Researcher: This site asks a binder to grip loops bearing exposed acidic side chains, right beside helices that mix lysines with small nonpolar patches. Charged groups need partners if they give up their water, while nonpolar surfaces need a close fit. The target is a metal-binding protein from Acetobacteraceae, possibly one domain of it.

Its sequence is: MSNPVAATAPIVLTVCVTCRRGLSPSELGEAPLPGRLLYEALQTRLSEGEVLLRPVECMSSCNRGCMAAASMPGKWTFLLAGMGPEKADDLVEWVKLYSASKTGMVPVSKRPASLADMVIARLPGAMANTEKPL

The starting nanobody is: EVKLVESGGGLVQPGGSLRLSCAASGFPVDLSFVGWYRQTPGKQRDLVADIRIGDVIDYGDSVKGRFTISRDNTKNTVYLQMNSLKPEDTAVYYCARLVYTEYGPYYYWGQGTQVTVSS

Folding the sequences together gives this model.
């Protein structure tokens, strides 16, 4: 039985798994890495499927809490900070809003309260192949 | 473990309506890419409608305005309301879940339900 052509690409949610949430290695000690805990919490909630959850080792802003990024062709890419494992449910809710937004923009007033200040940068989305060059 | 069971197909006159149901188990429909596809003999399966995380919905051009996809998260079920049915809507309708894996997209298919539009 042949598969149809996929209608859209997945949302990619990238999570820094080496994040210490601003703690030095000595301050963290034997405690689990907060970034890894966030990744695992998201993995449990999102299960196999539509959101491609991608672990990475460094996003260069560990002092801003845990970092993540959301991207999808045709939408703005958002670099997110202040993340933590306790915010996993709220981040899943935000991903629903990101998905429903044509451009990926989610106004502050619509974000879960714990994520009001999450966005530290936005980048133009990866060009869809239908966009004109240049 | 992932299972999709379609129901609600049948014979209907042109201009009539049917509601298809896709009962899902093994995954939550509200966090998933679930769609309805249809196939006539000798042709590929065509997208009819899909619903994705965030309630993002797409329709095939030939059904837009006549069909409505929806879901009931408490019953873990996705519906296709088909109005103003035409003879060209005659097909086997499949419910499917799309999953993106490291090996690319993978589809979980139901067994299909026949819809026949004929006077």
């Amino acid at each position: 039985m042949s598969n149809p052509v996929a209608a859209t690409a997945p949302i990619v949610l990238t999570v820094c798994v080496t994040c210490r949430r601003g703690l030095s290695p000595s301050e963290l000690g034997e405690a689990p890495l907060p970034g890894r805990l966030l990744y695992e919490a998201l993995q449990t909630r999102l299960s196999e499927g539509e959101v491609l959850l991608r672990p990475v080792e460094c996003m260069s802003s560990c002092n801003r809490g845990c970092m993540a990024a959301a991207s999808m062709p045709g939408k703005w890419t958002f670099l997110l900070a202040g993340m933590g494992p306790e915010k996993a449910d709220d981040l899943v809710e935000w991903v629903k809003l990101y998905s429903a937004s044509k451009t990926g923009m989610v106004p502050v007033s619509k974000r879960p309260a714990s994520l009001a200040d999450m966005v530290i940068a936005r980048l133009p989305g990866a060009m869809a192949n239908t966009e004109k060059p240049l | 473990e992932v299972k999709l069971v379609e129901s609600g197909g049948g014979l209907v006159q042109p201009g009539g309506s049917l509601r298809l149901s896709c009962a899902a188990s093994g995954f939550p429909v509200d966090l998933s890419f679930v769609g309805w596809y249809r196939q006539t003999p000798g042709k590929q399966r065509d997208l009819v409608a899909d619903i994705r995380i965030g309630d993002v919905i797409d329709y095939g051009d030939s059904v837009k305005g006549r069909f409505t996809i929806s879901r009931d998260n408490t019953k873990n079920t996705v519906y296709l309301q088909m109005n103003s049915l035409k003879p060209e809507d005659t097909a086997v309708y499949y419910c499917a879940r799309l999953v993106y894996t490291e090996y690319g997209p993978y589809y979980y298919w139901g067994q299909g339900t026949q819809v026949t539009v004929s006077s």

Modeller: All the structures and binding changes here are computed, not measured. Numbering runs sequentially along each chain, with no antibody scheme. Initially, the binder's CDR1 and CDR2 loops lie around target Glu50 and Lys96, while CDR3 reaches Glu48 and the target's N-terminal stretch.

Researcher: Were the binder to carry Tyr107Asn, how would it fare against the starting design?

Modeller: Better, by prediction. In CDR3, the tyrosine rests against target Asn3 and Pro4 and hydrogen-bonds to the Pro4 backbone. Asparagine instead bonds to Asn3, so a compact amide may suit this polar neighbour. Binder Phe33 also gains a backbone hydrogen bond to target Glu50, and binder Pro105 meets target Ala6. This becomes the working design.

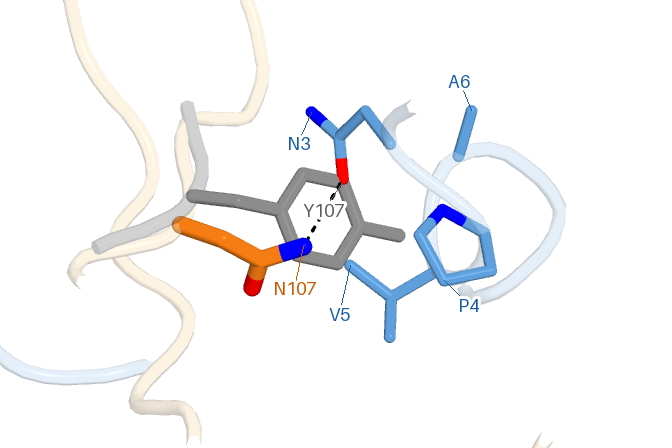
Tyr107Asn, with the old side chain gray, the new one orange, and target Asn3, Pro4, Val5 and Ala6 blue. Here and below, any dashes link polar atoms that lie close in one sampled model; the text follows the consensus of the predictions, so the two can differ.

Researcher: What happens to binding if we go with Val56Tyr?

Modeller: It is predicted to get much weaker. This CDR2 valine sits against target Ala100, and with tyrosine the binder has no reliable placement. Perhaps the loops, as arranged in this design, cannot accommodate the ring.

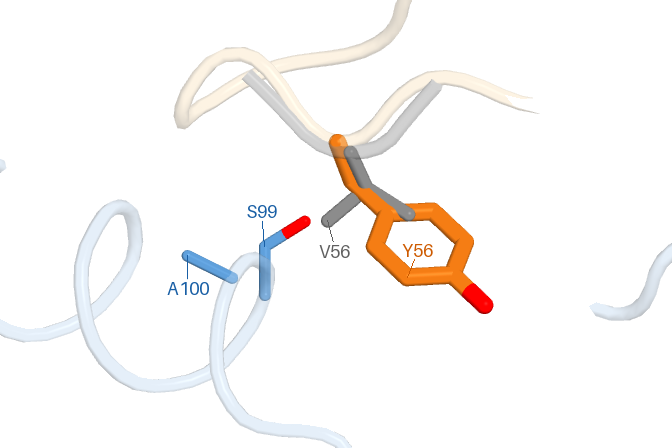
Val56Tyr beside target Ser99 and Ala100.

Researcher: Can you tell me whether Phe33His damages the interface?

Modeller: Yes, predicted binding suffers. In CDR1, either ring lies against target Glu50 with the backbone hydrogen bond intact. Histidine is more polar, but the contacts don't explain the loss.

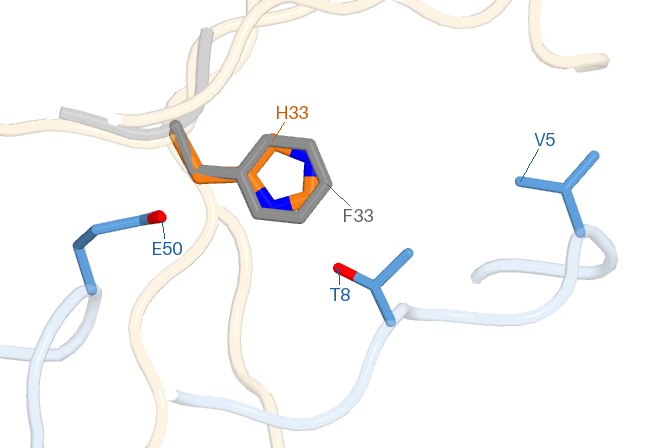
Phe33His with target Val5, Thr8 and Glu50.

Researcher: How would Phe33Ala fare relative to the working design?

Modeller: It is expected to be on par. Alanine keeps both interactions with target Glu50, and binder Val99 gains contact with target Gly49. The ring seems dispensable, plausibly because a backbone bond doesn't require it. The working design keeps phenylalanine.

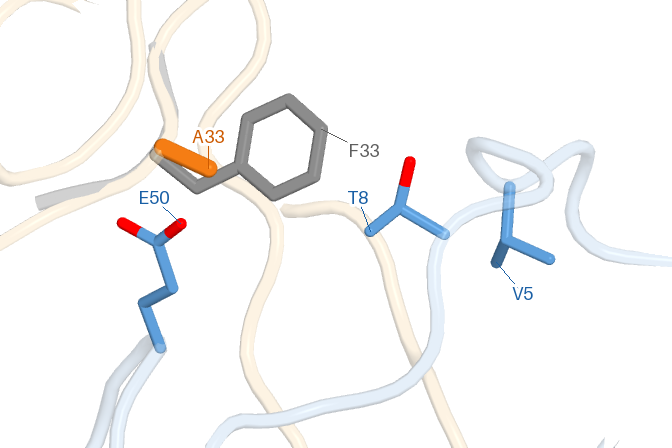
Phe33Ala with target Val5, Thr8 and Glu50.

Researcher: What does Ile53Glu do to binding?

Modeller: Modelled binding drops sharply. This CDR2 isoleucine nestles against target Glu50 and Lys96, with backbone hydrogen bonds to Glu50 and Ser99. Glutamate yields no convincing complex. It probably removes useful nonpolar packing while putting a negative charge beside the target's own.

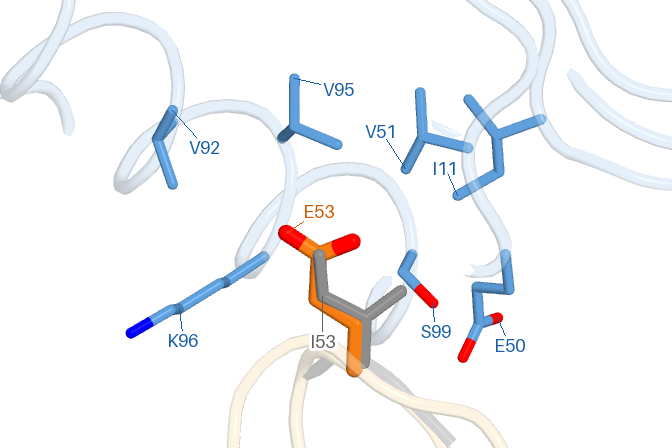
Ile53Glu laid onto the earlier pose, near target Glu50, Val51, Lys96 and Ser99.

Researcher: Does Pro105Thr harm the interface?

Modeller: No, it is predicted to benefit binding, and it is carried forward. The CDR3 proline contacts target Ala6, whereas threonine has no lasting partner. Binder Val99 meanwhile settles against target Gly49. Releasing proline's backbone constraint may let the loop sit better.

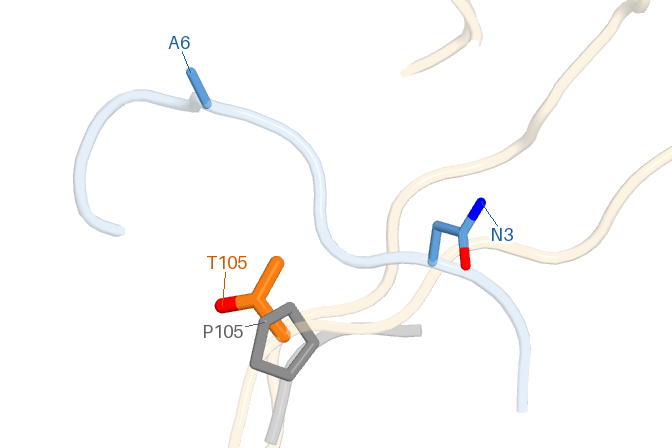
Pro105Thr near target Asn3 and Ala6.

Researcher: Were this updated design to carry Val56Tyr, how would it fare?

Modeller: Far worse again, in the prediction. Valine now only grazes target Ser99 and Ala100, yet tyrosine still leaves the binder without a dependable pose. The CDR3 change apparently does nothing to accommodate it.

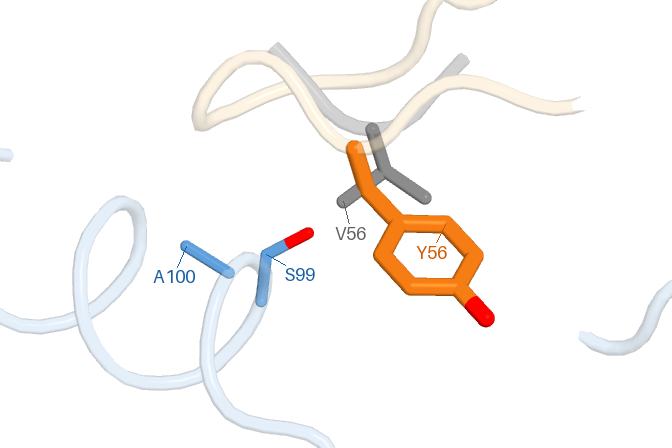
Val56Tyr with target Ser99 and Ala100.

Researcher: What happens with Ile53Asp+Gly54Trp+Leu98Met+Tyr106Val?

Modeller: Predicted binding gets much weaker, with no trustworthy pose. Beforehand, binder Ile53 holds target Glu50, Lys96 and Ser99, and its neighbour Gly54 skims target Lys96 and Ala100. In CDR3, Leu98 brushes target Ala7 and Tyr106 has no steady partner. An acid at 53 is suspect, given Ile53Glu, but this round cannot separate the mutations.

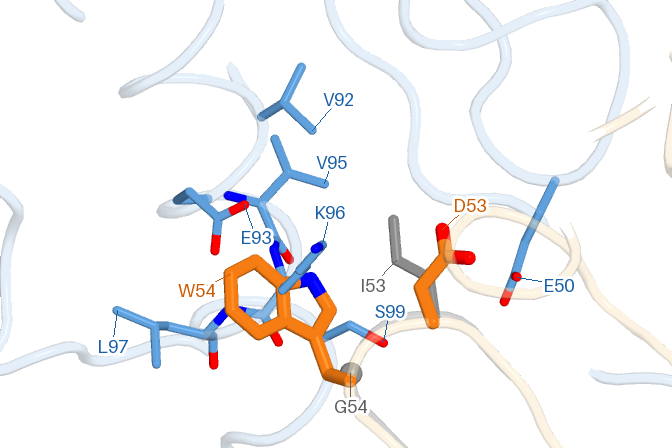
Ile53Asp+Gly54Trp laid onto the earlier pose, near target Glu50, Glu93, Lys96 and Ser99.

Researcher: Would Asn107Met damage the interface?

Modeller: Yes, binding is expected to suffer. Asparagine now lightly touches the target from Met1 to Val5, while methionine finds no stable contact. Binder Phe33 and Val56 gain some packing, but binder Arg52 loses its hydrogen bond to target Thr8, and binder Val99 leaves target Glu48. As with tyrosine, a larger, greasier side chain seems less suitable here.

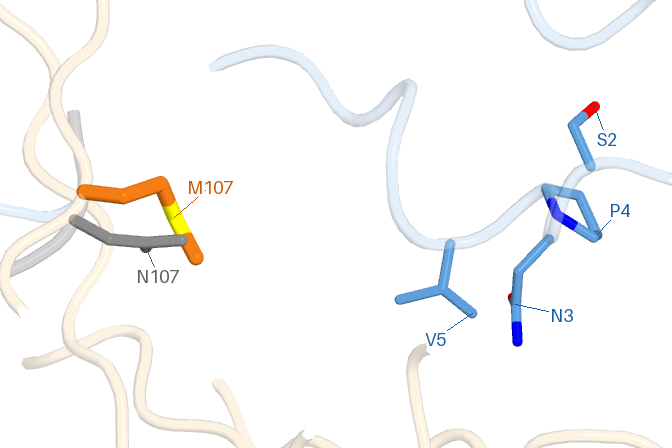
Asn107Met beside target Ser2, Asn3, Pro4 and Val5.

Researcher: How would Leu31Ile+Phe33His+Asp55Gly+Val56Tyr compare with the working design?

Modeller: It is predicted to be far better, and becomes the working design. In CDR1, residue 31 trades target Val92 for Leu46 and Gly49, and forms a backbone-to-backbone hydrogen bond with target Glu50. Binder His33 keeps the Glu50 contacts, and CDR2 position 55 still has no steady partner. Where valine made glancing contact, Tyr56 lies across target Ser99, Ala100 and Lys102.

Elsewhere, target Glu48 gains packing from binder Pro28 and a salt bridge from binder Arg97, and binder Ile53 reaches target Val51. The binder gives up Asp30's salt bridge to target Lys96, Arg52's bond to target Thr8 and Val99's contact with target Glu48.

So mutations that hurt alone can belong to a favorable combination. Flexible Gly55 or the reseated CDR1 may make room for tyrosine, though neither is isolated here.

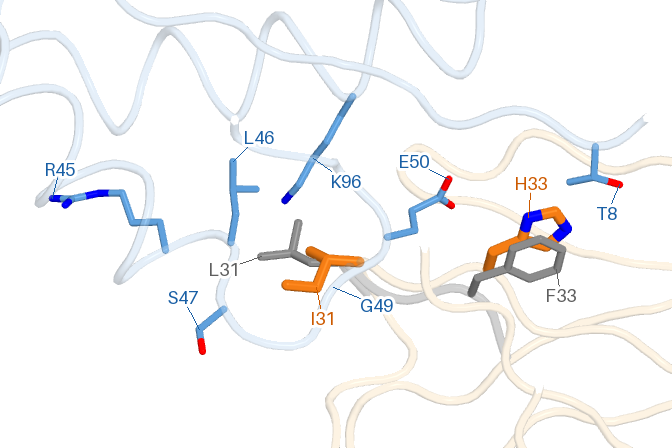
Leu31Ile+Phe33His with target Thr8, Leu46, Gly49 and Glu50.

Researcher: What happens if we go with Ile31Leu+Gly55Asp+Tyr56Val+Asn107Tyr?

Modeller: Computed binding gets much weaker, and the pose shifts. Binder Leu31 and Val56 only skim the target, Asp55 has no stable partner, and Tyr107 meets target Asn3. Binder Tyr100 gains hydrogen bonds to target Thr8 and Gly49, but target Glu50 loses its packing with binder His33 and its salt bridge with binder Arg52. Binder Pro28 also leaves target Glu48. Keeping His33 and Thr105 is apparently not enough to hold the arrangement.

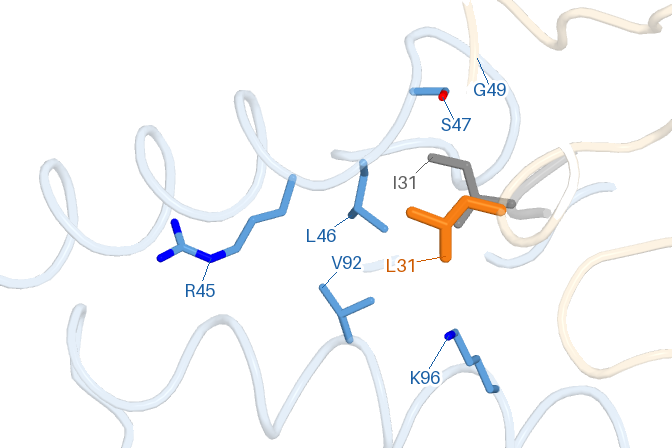
Ile31Leu among target Arg45, Leu46, Gly49, Val92 and Lys96.

Researcher: Can you tell me whether Arg52Ile hurts the interface?

Modeller: Yes, predicted binding suffers badly. This CDR2 arginine lies along target Glu50, forms a salt bridge with it, and hydrogen-bonds to the backbone of target Ala9. Isoleucine can supply neither polar interaction. The binder shifts, leaving Ile52 brushing target Gly74 and Lys102, and binder Ile31 loses its grip. Arginine's reach and charge probably help set the whole pose.

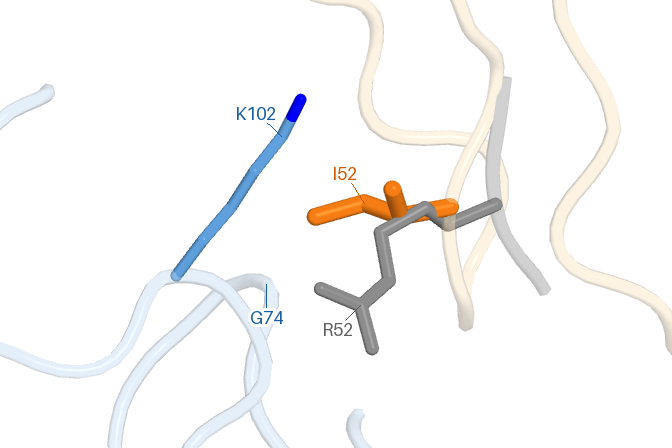
Arg52Ile, with the old binder laid onto the new pose, near target Gly74 and Lys102.

Researcher: Were the binder to carry Ile31Trp, how would it fare?

Modeller: Far worse, by prediction. Isoleucine fits against target Leu46 and Gly49 while its backbone pairs with Glu50. Tryptophan gives no credible pose, suggesting that its indole is too bulky for that close approach.

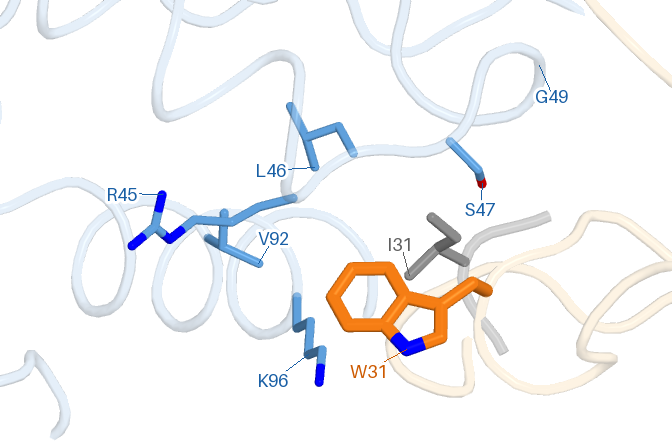
Ile31Trp among target Leu46, Gly49, Val92 and Lys96.

Researcher: What does Gly26Arg+Phe27Asp+Asp58Phe+Thr101Gln do to binding?

Modeller: It is expected to weaken greatly, and no clear pose emerges. Previously, CDR1's Gly26 and Phe27 graze target Glu48, CDR2's Asp58 has no steady contact, and CDR3's Thr101 brushes target Leu52. Such light contacts don't explain the loss; altered loop shapes might.

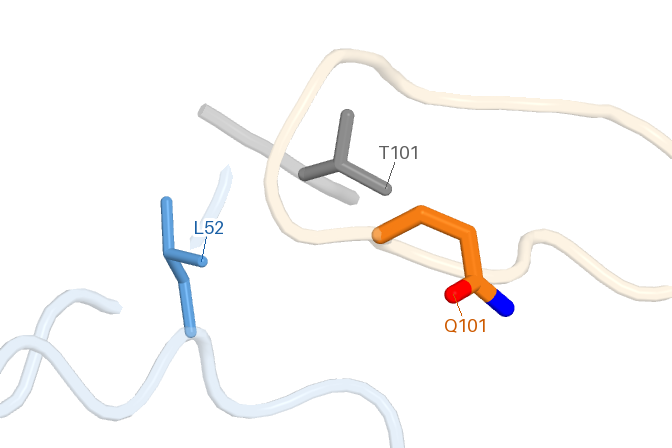
Thr101Gln laid onto the earlier pose, beside target Leu52.

Researcher: Does Pro28Tyr+Tyr56Gln+Tyr100Phe+Thr105Gln damage the interface?

Modeller: Yes, modelled binding suffers heavily, and the binder's placement becomes uncertain. Thr105 has no regular partner, but the others do: Pro28 meets target Glu48, Tyr56 covers target Ser99, Ala100 and Lys102, and CDR3's Tyr100 lies against target Thr8, Ala9, Pro10 and Glu50. Several surfaces change together, so no single mutation can be blamed.

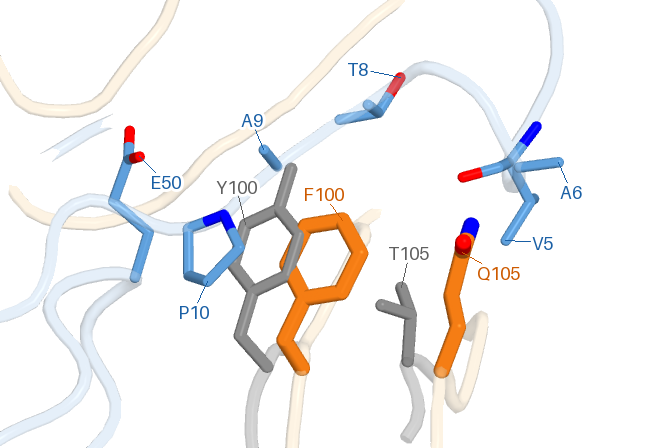
Tyr100Phe+Thr105Gln laid onto the earlier pose, near target Ala6, Thr8, Ala9, Pro10 and Glu50.

Researcher: How would Ile31Leu alone fare against the working design?

Modeller: The prediction puts it on par, so isoleucine stays. Leucine keeps the contact with target Leu46 and the backbone bond to Glu50, though it loses target Gly49, and binder Tyr56 loses target Ser99. This suggests that the earlier combined reversal owes its loss to more than Ile31Leu.

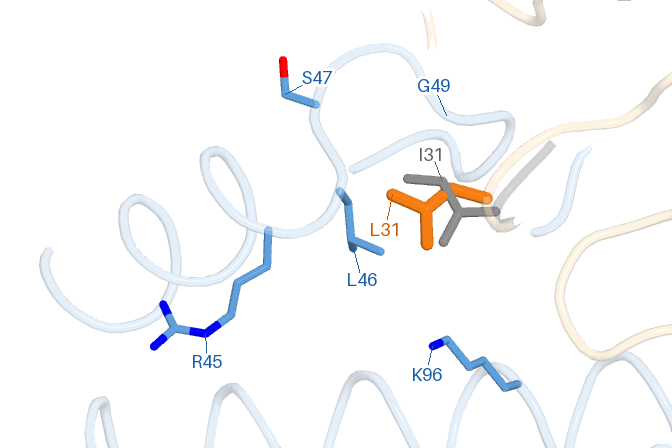
Ile31Leu with target Arg45, Leu46, Ser47, Gly49 and Lys96.

Researcher: Which design comes out best overall?

Modeller: The one carrying Leu31Ile+Phe33His+Asp55Gly+Val56Tyr+Pro105Thr+Tyr107Asn. It is predicted to bind far better than the start, with a confidently modelled interface.

Its sequence is: EVKLVESGGGLVQPGGSLRLSCAASGFPVDISHVGWYRQTPGKQRDLVADIRIGGYIDYGDSVKGRFTISRDNTKNTVYLQMNSLKPEDTAVYYCARLVYTEYGTYNYWGQGTQVTVSS

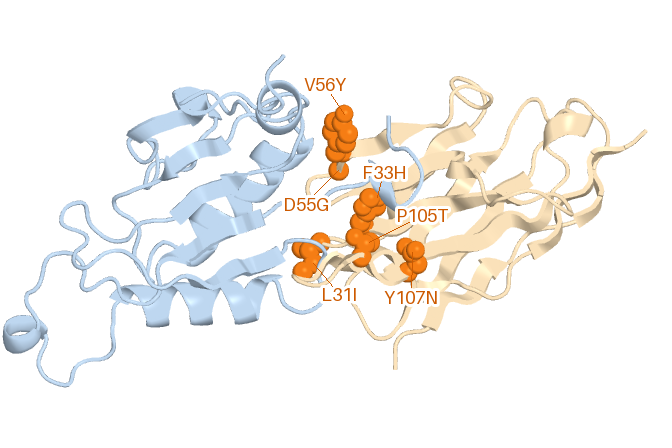
The whole final complex, with the target pale blue, the binder pale orange, and side chains that differ from the start as orange spheres.

Researcher: What does this target want from a binder?

Modeller: The predictions favor a grip centred on the target's acidic loop, with binder Arg52 pairing with target Glu50 and binder Arg97 with target Glu48. Binder positions 31, 33 and 53 add backbone hydrogen bonds to Glu50. Isoleucine or leucine suits 31, nonpolar isoleucine suits 53, and the preference at 33 may depend on its neighbours.

Around that centre, binder Pro28 rests against target Glu48, binder Tyr100 covers target Thr8 to Pro10, and binder Glu102 forms a salt bridge with target Arg54, though none is tested alone. Tyrosine at binder 56 covers target Ser99, Ala100 and Lys102, but is favored only alongside the changes at 31, 33 and 55. In CDR3, small polar side chains do best among those tried at 105 and 107.

The predictions argue against an acid at binder 53, tryptophan at 31, a large hydrophobic residue at 107, or trading Arg52's charge and reach for a short nonpolar side chain.